# Side-chain replacements in an antibody Fv against a cold-shock protein

The binder covers a strand face of an alphaproteobacterial cold-shock protein, where exposed phenylalanines and a histidine lie between two charged loops, with a short helix at the edge. The binder is an antibody Fv with a heavy and a light chain. All structures and outcomes here are computed, and none rests on a binding measurement.

Target sequence: MRQTGTVKFFNNEKGFGFIAPDDGSNDVFVHVSALERSGMSSLVEGARVTFDTEPDKRGKGPKAVDLQPAK

Starting design: VH: QVQLVQSGAEVKKPGASVKVSCKASGYTFTSYEIHWVRQAPGQGLEWIGYIIIKMNYAYYNQKFKNRVTMTRDTSTSTAYMELSRLRSEDTAVYYCARDLDGLGGYGDAMDIWGQGTTLTVSS VL: DIQMTQSPSSLSASVGDRVTITCKASQSVIRLGKDRLNWYQQKPGKAPKLLIYAASSLQSGVPSRFSGSGSGTDFTLTISPVQAEDFATYYCQQQFYESSTFGAGTKLELK

This is the structural model for those sequences.
């Protein structure tokens, strides 16, 4: 299921951040590797994005994949 | 000053669990990550994972993901690592460490370390 | 995961010597133009101490006789001149992308 959300923060040097989904569900972890696979290099706090979620093999919650800028 | 103080030594039997604490002082706890690293007797250092304190989100070395849980309590500035289904191979000193610059920085090095917590797992 | 091969496993030196310790990563650890490679010193019974971060940046309070060099996959820690307090074990560490890995360590002993 595709979601839209707002970047809560992103630290490019550390390579991770979090997205707050519009529907009020839990914040979603995003790793820089998912950005790179989506053709992006970074995110800016407050930016609008669309994304899918999948289980994070390395973390304790869902992670964002297939990210795109939103309008 | 900036300091991480860990809980005391533990002796456990195989199959049990252990929870190690790491109390931070002298800095803004929620602005940093806490890493956990272990060292078996006579061996090198092994990274277990880290917790993003602000978000309460843990990120694990795959080797440990099914057995480790990292948590924290911001009211006491304390990080925790729990390791379950203990084996003799888990006998080690367990360290917590703070990243160099925090969430706003470049932080992949560990500049402040706890004193270590010795875990002995034996029958 | 990126494997870190550290050599030698041990070496002996006298006070005043120049020593080098090498660390080789199984793939490049450069991200955003920085080598994600750190060096630590550990004495028996003590926690590790950060010496060098980002391959060549000296941590605050660390003497300038310690220096780091290299890029990509091949890295060197140099101690010149060796002092009595430098006899310890040294570890390299990468923190690239999704995981962190330490080298196996190099023990520096008094000759």
């Amino acid at each position: 299921m595709r979601q839209t959300g707002t970047v809560k923060f992103f630290n490019n040097e550390k390579g991770f951040g979090f997205i707050a989904p519009d529907d009020g569900s839990n914040d979603v972890f995003v790793h820089v590797s998912a950005l790179e696979r989506s053709g992006m290099s970074s995110l800016v706090e407050g930016a609008r994005v669309t994304f899918d979620t999948e289980p994070d093999k390395r973390g304790k919650g869902p992670k964002a994949v297939d990210l795109q800028p939103a309008k | 000053q900036v300091q991480l103080v860990q809980s005391g030594a533990e002796v456990k039997k195989p199959g049990a669990s252990v929870k190690v604490s790491c109390k931070a002082s002298g800095y803004t706890f929620t602005s940093y990550e806490i890493h956990w690293v272990r060292q078996a007797p006579g061996q090198g250092l092994e990274w277990i994972g880290y917790i993003i304190i602000k978000m309460n989100y843990a990120y694990y070395n795959q080797k440990f993901k099914n057995r480790v849980t990292m948590t924290r309590d911001t009211s006491t500035s304390t990080a925790y690592m729990e390791l379950s289904r203990l084996r003799s191979e888990d006998t080690a000193v367990y360290y917590c460490a703070r990243d160099l610059d925090g969430l706003g920085g470049y932080g992949d090095a560990m500049d402040i370390w706890g004193q270590g917590t010795t875990l002995t797992v034996s029958s | 995961d990126i494997q870190m091969t550290q050599s030698p496993s041990s070496l002996s030196a006298s006070v005043g010597d120049r020593v080098t310790i090498t660390c080789k990563a199984s793939q490049s650890v450069i991200r955003l133009g920085k080598d994600r490679l750190n060096w630590y010193q550990q004495k028996p019974g003590k926690a590790p101490k950060l010496l060098i971060y980002a391959a060549s940046s000296l941590q605050s309070g660390v003497p300038s006789r310690f220096s780091g060099s290299g890029s990509g996959t091949d890295f060197t820690l140099t101690i010149s001149p060796v002092q009595a307090e430098d006899f310890a074990t040294y570890y390299c560490q990468q923190q690239f992308y999704e995981s962190s890995t330490f080298g196996a360590g190099t023990k520096l002993e008094l000759k």

Numbering is sequential along each chain and follows no antibody scheme. Initially, CDR-H2 lies across target Phe9, Phe16, Phe18 and Phe29 and reaches the target loop from Asp56 to Gly61. CDR-H1, CDR-H3 and CDR-L1 surround the target loop around Glu13 and Lys14, while CDR-L3 meets target His31 and the helix. Each variant is made from, and compared with, the best design so far, called the reference.

## 1. Heavy Ile52Leu/Gly102Thr

Heavy Ile52Leu/Gly102Thr is predicted to strongly disfavor complex formation. In the reference, heavy Ile52 in CDR-H2 rests against target Phe16, Phe18 and Phe29, and the backbone of heavy Gly102 in CDR-H3 hydrogen-bonds to target Lys14. The variant cannot be placed reliably on the target. Leucine's different branching may fit the rings poorly, or threonine may restrict the loop, but the two effects are not separated.

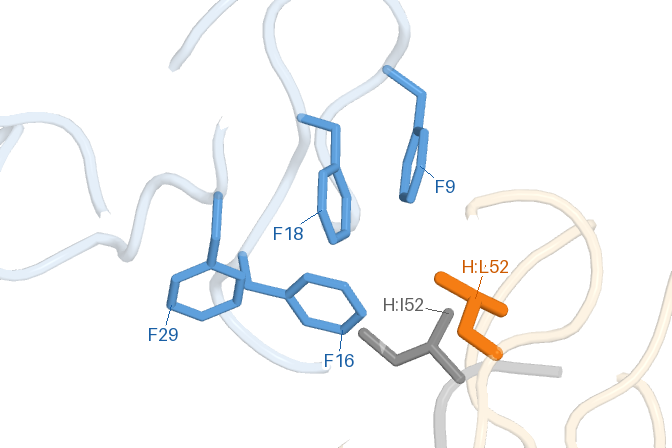
Heavy Ile52Leu beside target Phe9, Phe16, Phe18 and Phe29, with the old side chain gray, the new one orange and target residues blue. Throughout, dashed lines are the polar contacts of just the one model drawn; the text follows the consensus of the predictions, so the two can differ.

## 2. Light Arg31Tyr/Arg36Tyr

For light Arg31Tyr/Arg36Tyr, the computed effect is very unfavorable for binding. Both CDR-L1 arginines hydrogen-bond to the target backbone, light Arg31 at Asn12 and Glu13, and light Arg36 at Glu13, with which it also forms a salt bridge. No dependable pose emerges for the tyrosines. Removing positive charge beside the glutamate is a plausible cause.

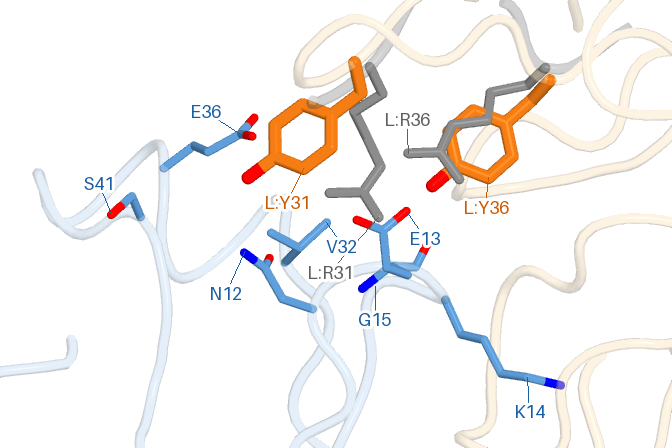
Light Arg31Tyr/Arg36Tyr laid onto the earlier design's pose, near target Asn12, Glu13, Lys14 and Glu36.

## 3. Light Leu32Tyr

The predicted verdict on light Leu32Tyr is a loss. Light Leu32 in CDR-L1 lies against target Asn12 and Glu13. The variant's placement is uncertain, so its contacts are unknown, but a rigid, larger ring may suit this turn less well than leucine does.

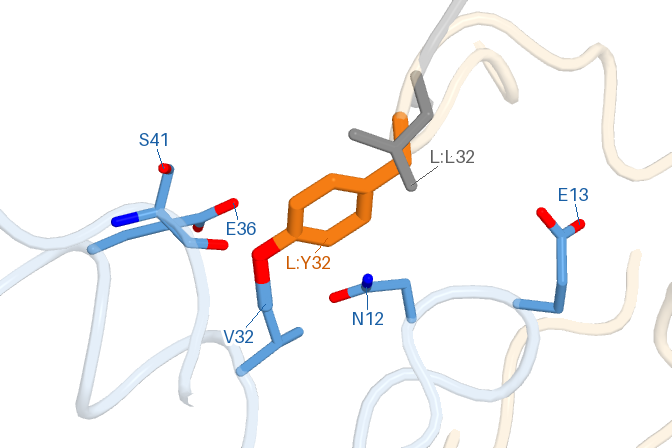
Light Leu32Tyr with target Asn12, Glu13, Val32 and Glu36.

## 4. Light Lys34Gly

If light Lys34Gly is made, the reference is expected to be the better binder by far. Light Lys34 in CDR-L1 forms a salt bridge with target Glu13, and the glycine variant has no well-defined pose. This single replacement suggests that the positive side chain matters, although glycine may also loosen the loop.

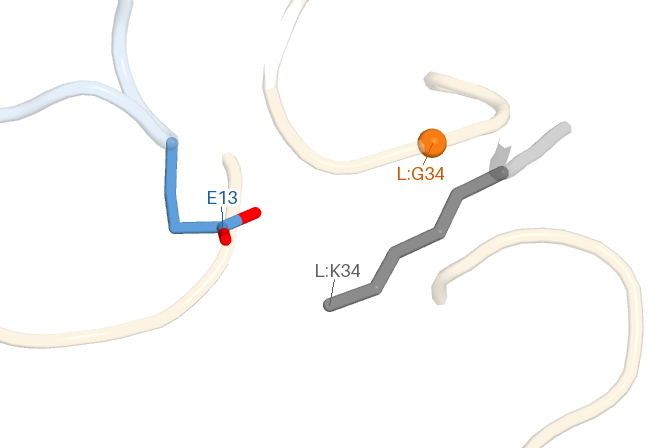
Light Lys34Gly beside target Glu13.

## 5. Light Arg31Phe/Arg36Tyr

Modeling suggests that, upon light Arg31Phe/Arg36Tyr, the binder loses much of its affinity. Again no reliable complex results. Neither ring can reproduce the salt bridge from light Arg36 to target Glu13, and a phenylalanine side chain cannot donate the hydrogen bonds of light Arg31. Because variant 2 also contains light Arg36Tyr, that replacement alone could account for both losses.

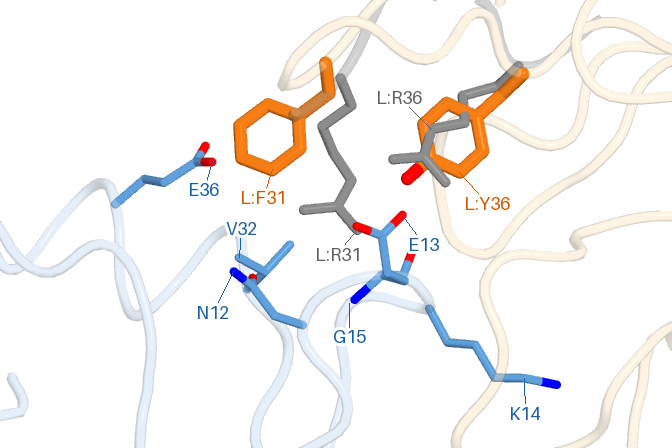
Light Arg31Phe/Arg36Tyr laid onto the earlier design's pose, near target Asn12, Glu13, Lys14 and Val32.

## 6. Heavy Met55Arg/Gly107Tyr

Heavy Met55Arg/Gly107Tyr likely disfavors complex formation, by a large predicted margin. Heavy Met55 in CDR-H2 contacts target Phe9, Phe18 and Asp27, whereas heavy Gly107 in CDR-H3 only grazes target Lys14. The variant lacks a trustworthy pose. Either a charge on the aromatic patch or a bulky ring in the loop could be responsible.

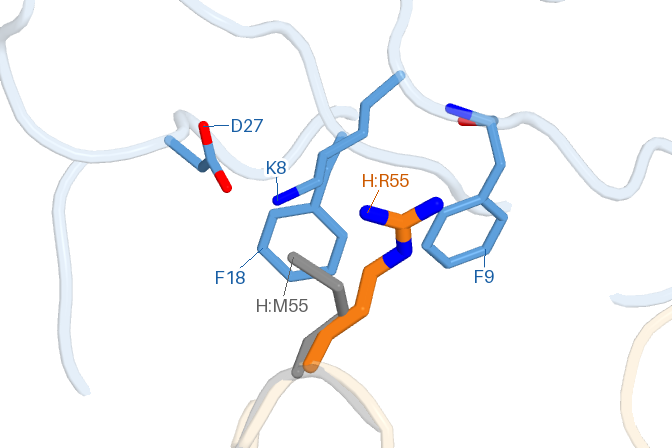
Heavy Met55Arg laid onto the earlier design's pose, with target Lys8, Phe9, Phe18 and Asp27.

## 7. Heavy Gly107Leu

For heavy Gly107Leu, the computed effect is roughly neutral for binding. Like glycine, leucine makes only marginal contact with target Lys14. Neighboring heavy Asp108 gains packing and a salt bridge with that lysine, while light Tyr97 loses contact with target Ser33. The position appears to accept a larger side chain without net benefit, and the starting design remains the reference.

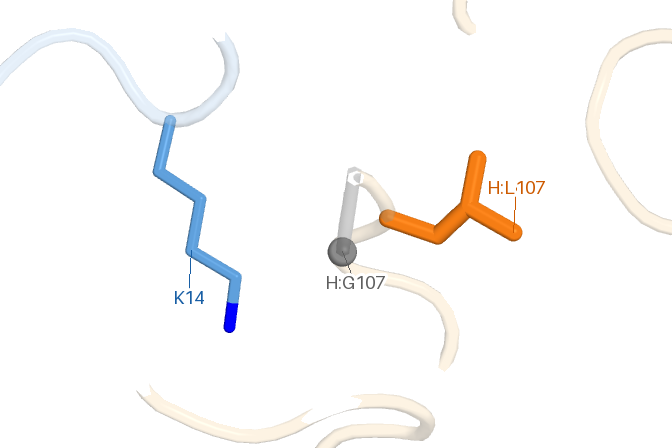
Heavy Gly107Leu beside target Lys14.

## 8. Heavy Asp108Asn/light Lys34Arg

The predicted verdict on heavy Asp108Asn/light Lys34Arg is a gain, and both replacements enter the reference. Light Arg34 keeps the salt bridge to target Glu13. Heavy position 108 in CDR-H3 has no persistent target contact before or after, and light Tyr97 loses its contact with target Ser33.

These contacts do not explain the gain. Arginine's broad guanidinium group may engage the glutamate better, or the neutral asparagine may help CDR-H3 indirectly, but neither is tested alone.

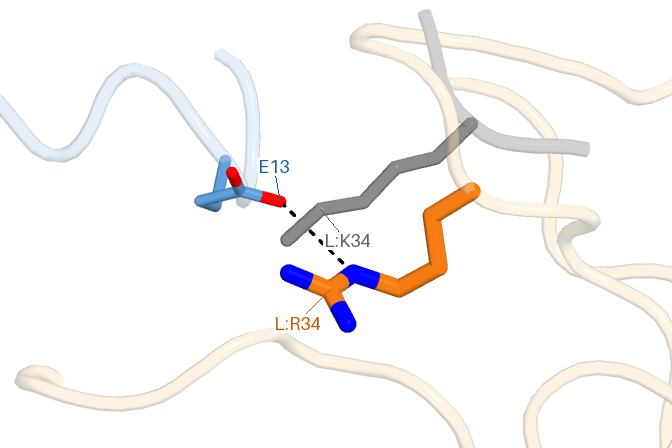
Light Lys34Arg beside target Glu13.

## 9. Heavy Leu103Ile

If heavy Leu103Ile is made, the variant is expected to roughly match the reference as a binder. In CDR-H3, isoleucine preserves the backbone hydrogen bond to target Asn11 and the contact with target Phe16, and it also reaches target Phe9. Elsewhere, light Tyr97 loses its hydrogen bond to target Glu36. Either aliphatic side chain seems adequate against these rings, and leucine is retained.

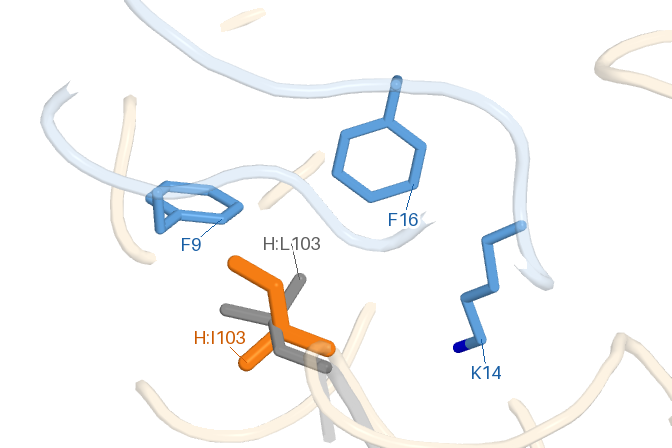
Heavy Leu103Ile with target Phe9, Lys14 and Phe16.

## 10. Heavy Gly102Gln

Modeling suggests that, upon heavy Gly102Gln, the binder loses affinity. Glutamine hydrogen-bonds to target Asn11 and lies against target Lys14, but glycine's backbone bond to that lysine disappears, as does the backbone bond from heavy Leu103 to target Asn11. Heavy Tyr57 and Tyr59 add contacts with the target loop around Gly59, evidently without compensating. Glycine may permit a close backbone approach to the target, a reading also compatible with variant 1.

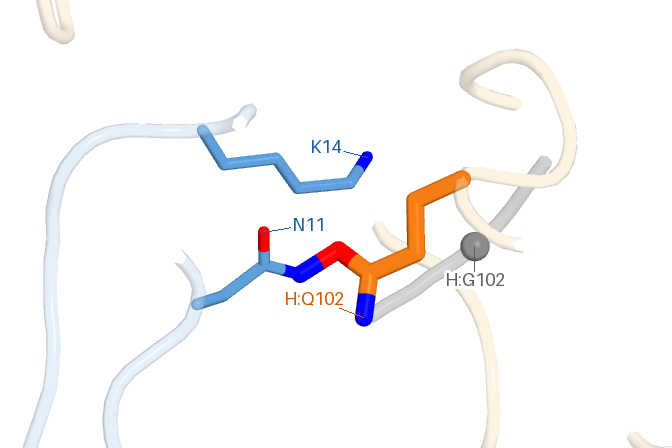
Heavy Gly102Gln with target Asn11 and Lys14, the old binder laid onto the new pose.

## 11. Heavy Leu100Ile/light Glu98Ser

Heavy Leu100Ile/light Glu98Ser is predicted to leave complex formation essentially unaffected. Heavy position 100 in CDR-H3 only brushes target Lys14 with either side chain. In CDR-L3, light Glu98 rests against target His31, which the shorter serine scarcely reaches. Both positions appear tolerant of these replacements, although opposing effects could cancel, and neither is carried forward.

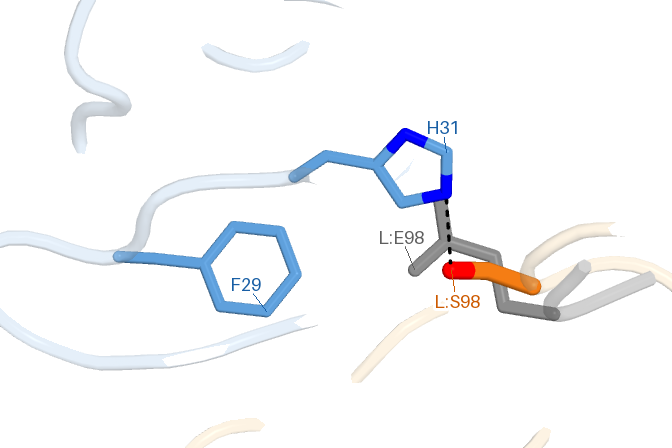
Light Glu98Ser with target Phe29 and His31.

## 12. Light Tyr97Phe

For light Tyr97Phe, the computed effect is unfavorable for binding. The CDR-L3 tyrosine contacts target His31 and Val32 and hydrogen-bonds to target Glu36. Without the hydroxyl, the ring instead meets target Phe16, Phe29 and His31. Light Phe96 gains contact with target Lys14, while light Arg31 loses its hydrogen bonds to the backbone of target Asn12 and Glu13.

Variant 9 loses the bond to target Glu36 at no evident cost, so the wider rearrangement is a likelier explanation than that bond alone.

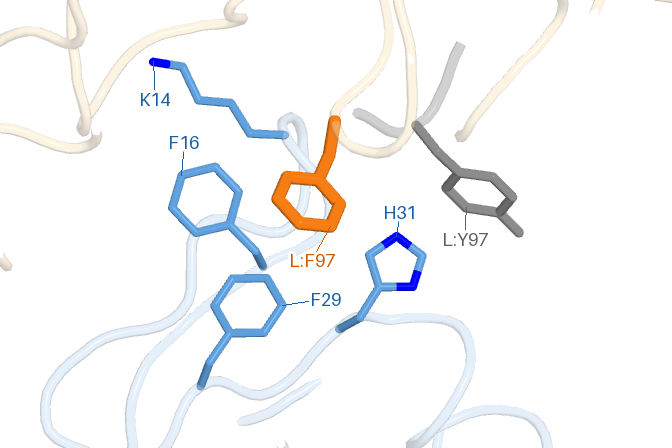
Light Tyr97Phe with target Lys14, Phe16, Phe29 and His31, the old binder laid onto the new pose.

## 13. Heavy Met55Tyr

The predicted verdict on heavy Met55Tyr is a gain, and this variant becomes the reference. Tyrosine keeps methionine's contacts with target Lys8, Phe9 and Phe18 but gives up target Asp27. In the framework, heavy Lys65 gains contact with target Gly59, and the backbone of heavy Met70 gains a hydrogen bond to target Lys60. Light Arg31 loses its bond to the backbone of target Glu13.

An aromatic ring plausibly complements the exposed phenylalanines better than a flexible thioether, although the added framework contacts may also contribute.

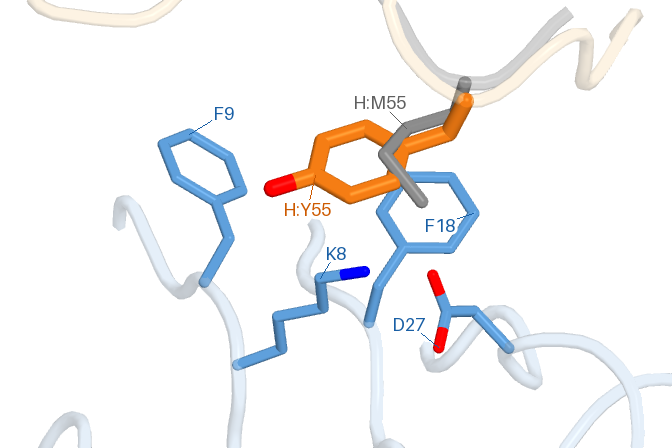
Heavy Met55Tyr with target Lys8, Phe9, Phe18 and Asp27.

## 14. Heavy Glu33Leu/Leu103Ser

If heavy Glu33Leu/Leu103Ser is made, the reference is expected to remain much the better binder. Heavy Glu33 in CDR-H1 forms a salt bridge with target Lys14, and heavy Leu103 covers target Phe9 and Phe16 while its backbone bonds to target Asn11. The variant yields no credible pose. It removes both a complementary charge and a hydrophobic side chain, and either could underlie the loss.

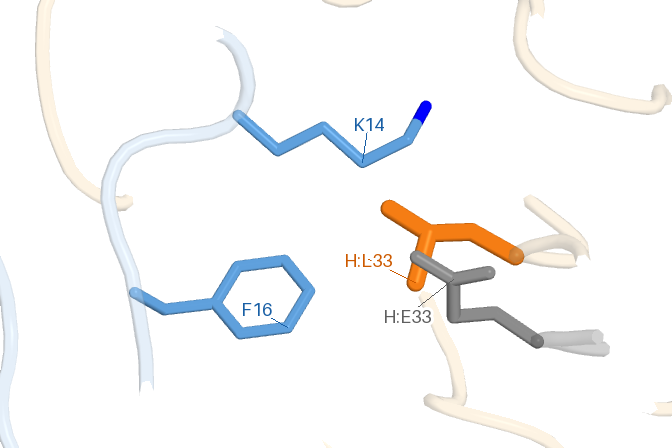
Heavy Glu33Leu with target Lys14 and Phe16.

## 15. Heavy Ile52Trp/light Leu32His

Modeling suggests that, upon heavy Ile52Trp/light Leu32His, affinity falls sharply. In the reference, heavy Ile52 sits against target Phe16, Phe18 and Phe29, and light Leu32 against target Asn12 and Glu13. The new contacts cannot be assigned with confidence. Tryptophan may be too large for the center of the interface, and histidine puts a ring where tyrosine is already disfavored in variant 3.

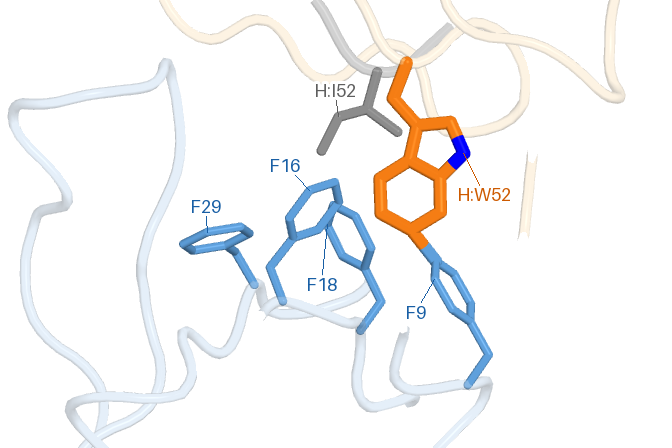
Heavy Ile52Trp with target Phe9, Phe16, Phe18 and Phe29.

## 16. Heavy Glu33Phe/Tyr106Pro

Heavy Glu33Phe/Tyr106Pro is predicted to strongly disfavor complex formation. Heavy Phe33 contacts target Lys14 and Phe16 but cannot form glutamate's salt bridge to the lysine. In CDR-H3, heavy Pro106 still touches target Glu13, as tyrosine does. Heavy Tyr55 loses contact with target Lys8, and heavy Leu103 with target Phe9. The missing salt bridge would also fit variant 14, but proline may independently distort the loop.

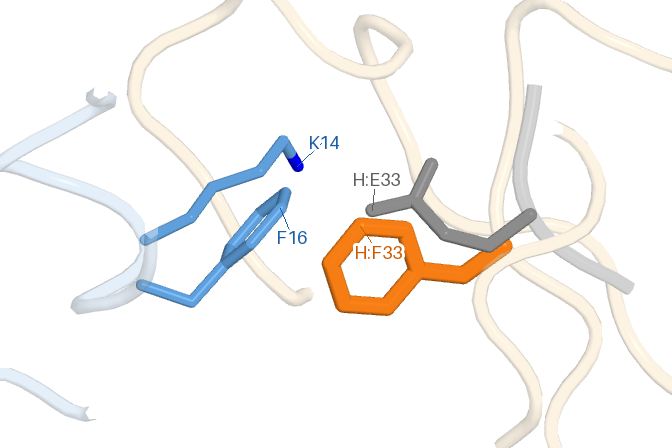
Heavy Glu33Phe with target Lys14 and Phe16.

## The resulting design

The best design is variant 13, which carries heavy Met55Tyr/Asp108Asn and light Lys34Arg. It is predicted to be a far better binder than the starting design, with moderate confidence in the modeled interface.

Final design: VH: QVQLVQSGAEVKKPGASVKVSCKASGYTFTSYEIHWVRQAPGQGLEWIGYIIIKYNYAYYNQKFKNRVTMTRDTSTSTAYMELSRLRSEDTAVYYCARDLDGLGGYGNAMDIWGQGTTLTVSS VL: DIQMTQSPSSLSASVGDRVTITCKASQSVIRLGRDRLNWYQQKPGKAPKLLIYAASSLQSGVPSRFSGSGSGTDFTLTISPVQAEDFATYYCQQQFYESSTFGAGTKLELK

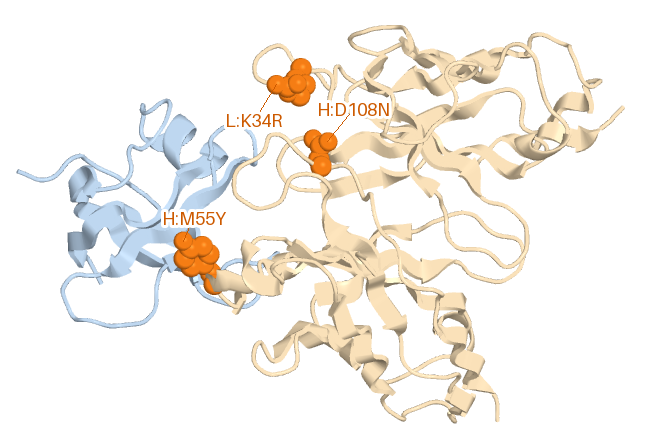
The whole final complex, with the target pale blue, the binder pale orange and side chains that differ from the start as orange spheres.

## What the target wants from a binder

On the target's phenylalanine patch, the predictions favor hydrophobic side chains of suitable shape: isoleucine at heavy 52, tyrosine at heavy 55, and leucine or isoleucine at heavy 103. Heavy Tyr57 and Tyr59 extend this cover toward the target loop around Arg58, although neither is varied.

Around target Glu13 and Lys14, they favor complementary charges. Light Arg34 and Arg36 pair with the glutamate, and heavy Glu33 and Asp99 with the lysine. Heavy Gly102, light Arg31 and light Leu32 add hydrogen bonds and close packing along the same loop, and tyrosine is preferred to phenylalanine at light 97, beside the helix.

The predictions argue most directly against glycine at light 34, tyrosine at light 32, glutamine at heavy 102 and phenylalanine at light 97. Paired replacements also caution against reshaping heavy Ile52, or exchanging heavy Glu33 or the CDR-L1 arginines for uncharged, bulky residues. Overall, they favor keeping the charge pairs intact and adding aromatic surface where it meets target Phe9 and Phe18.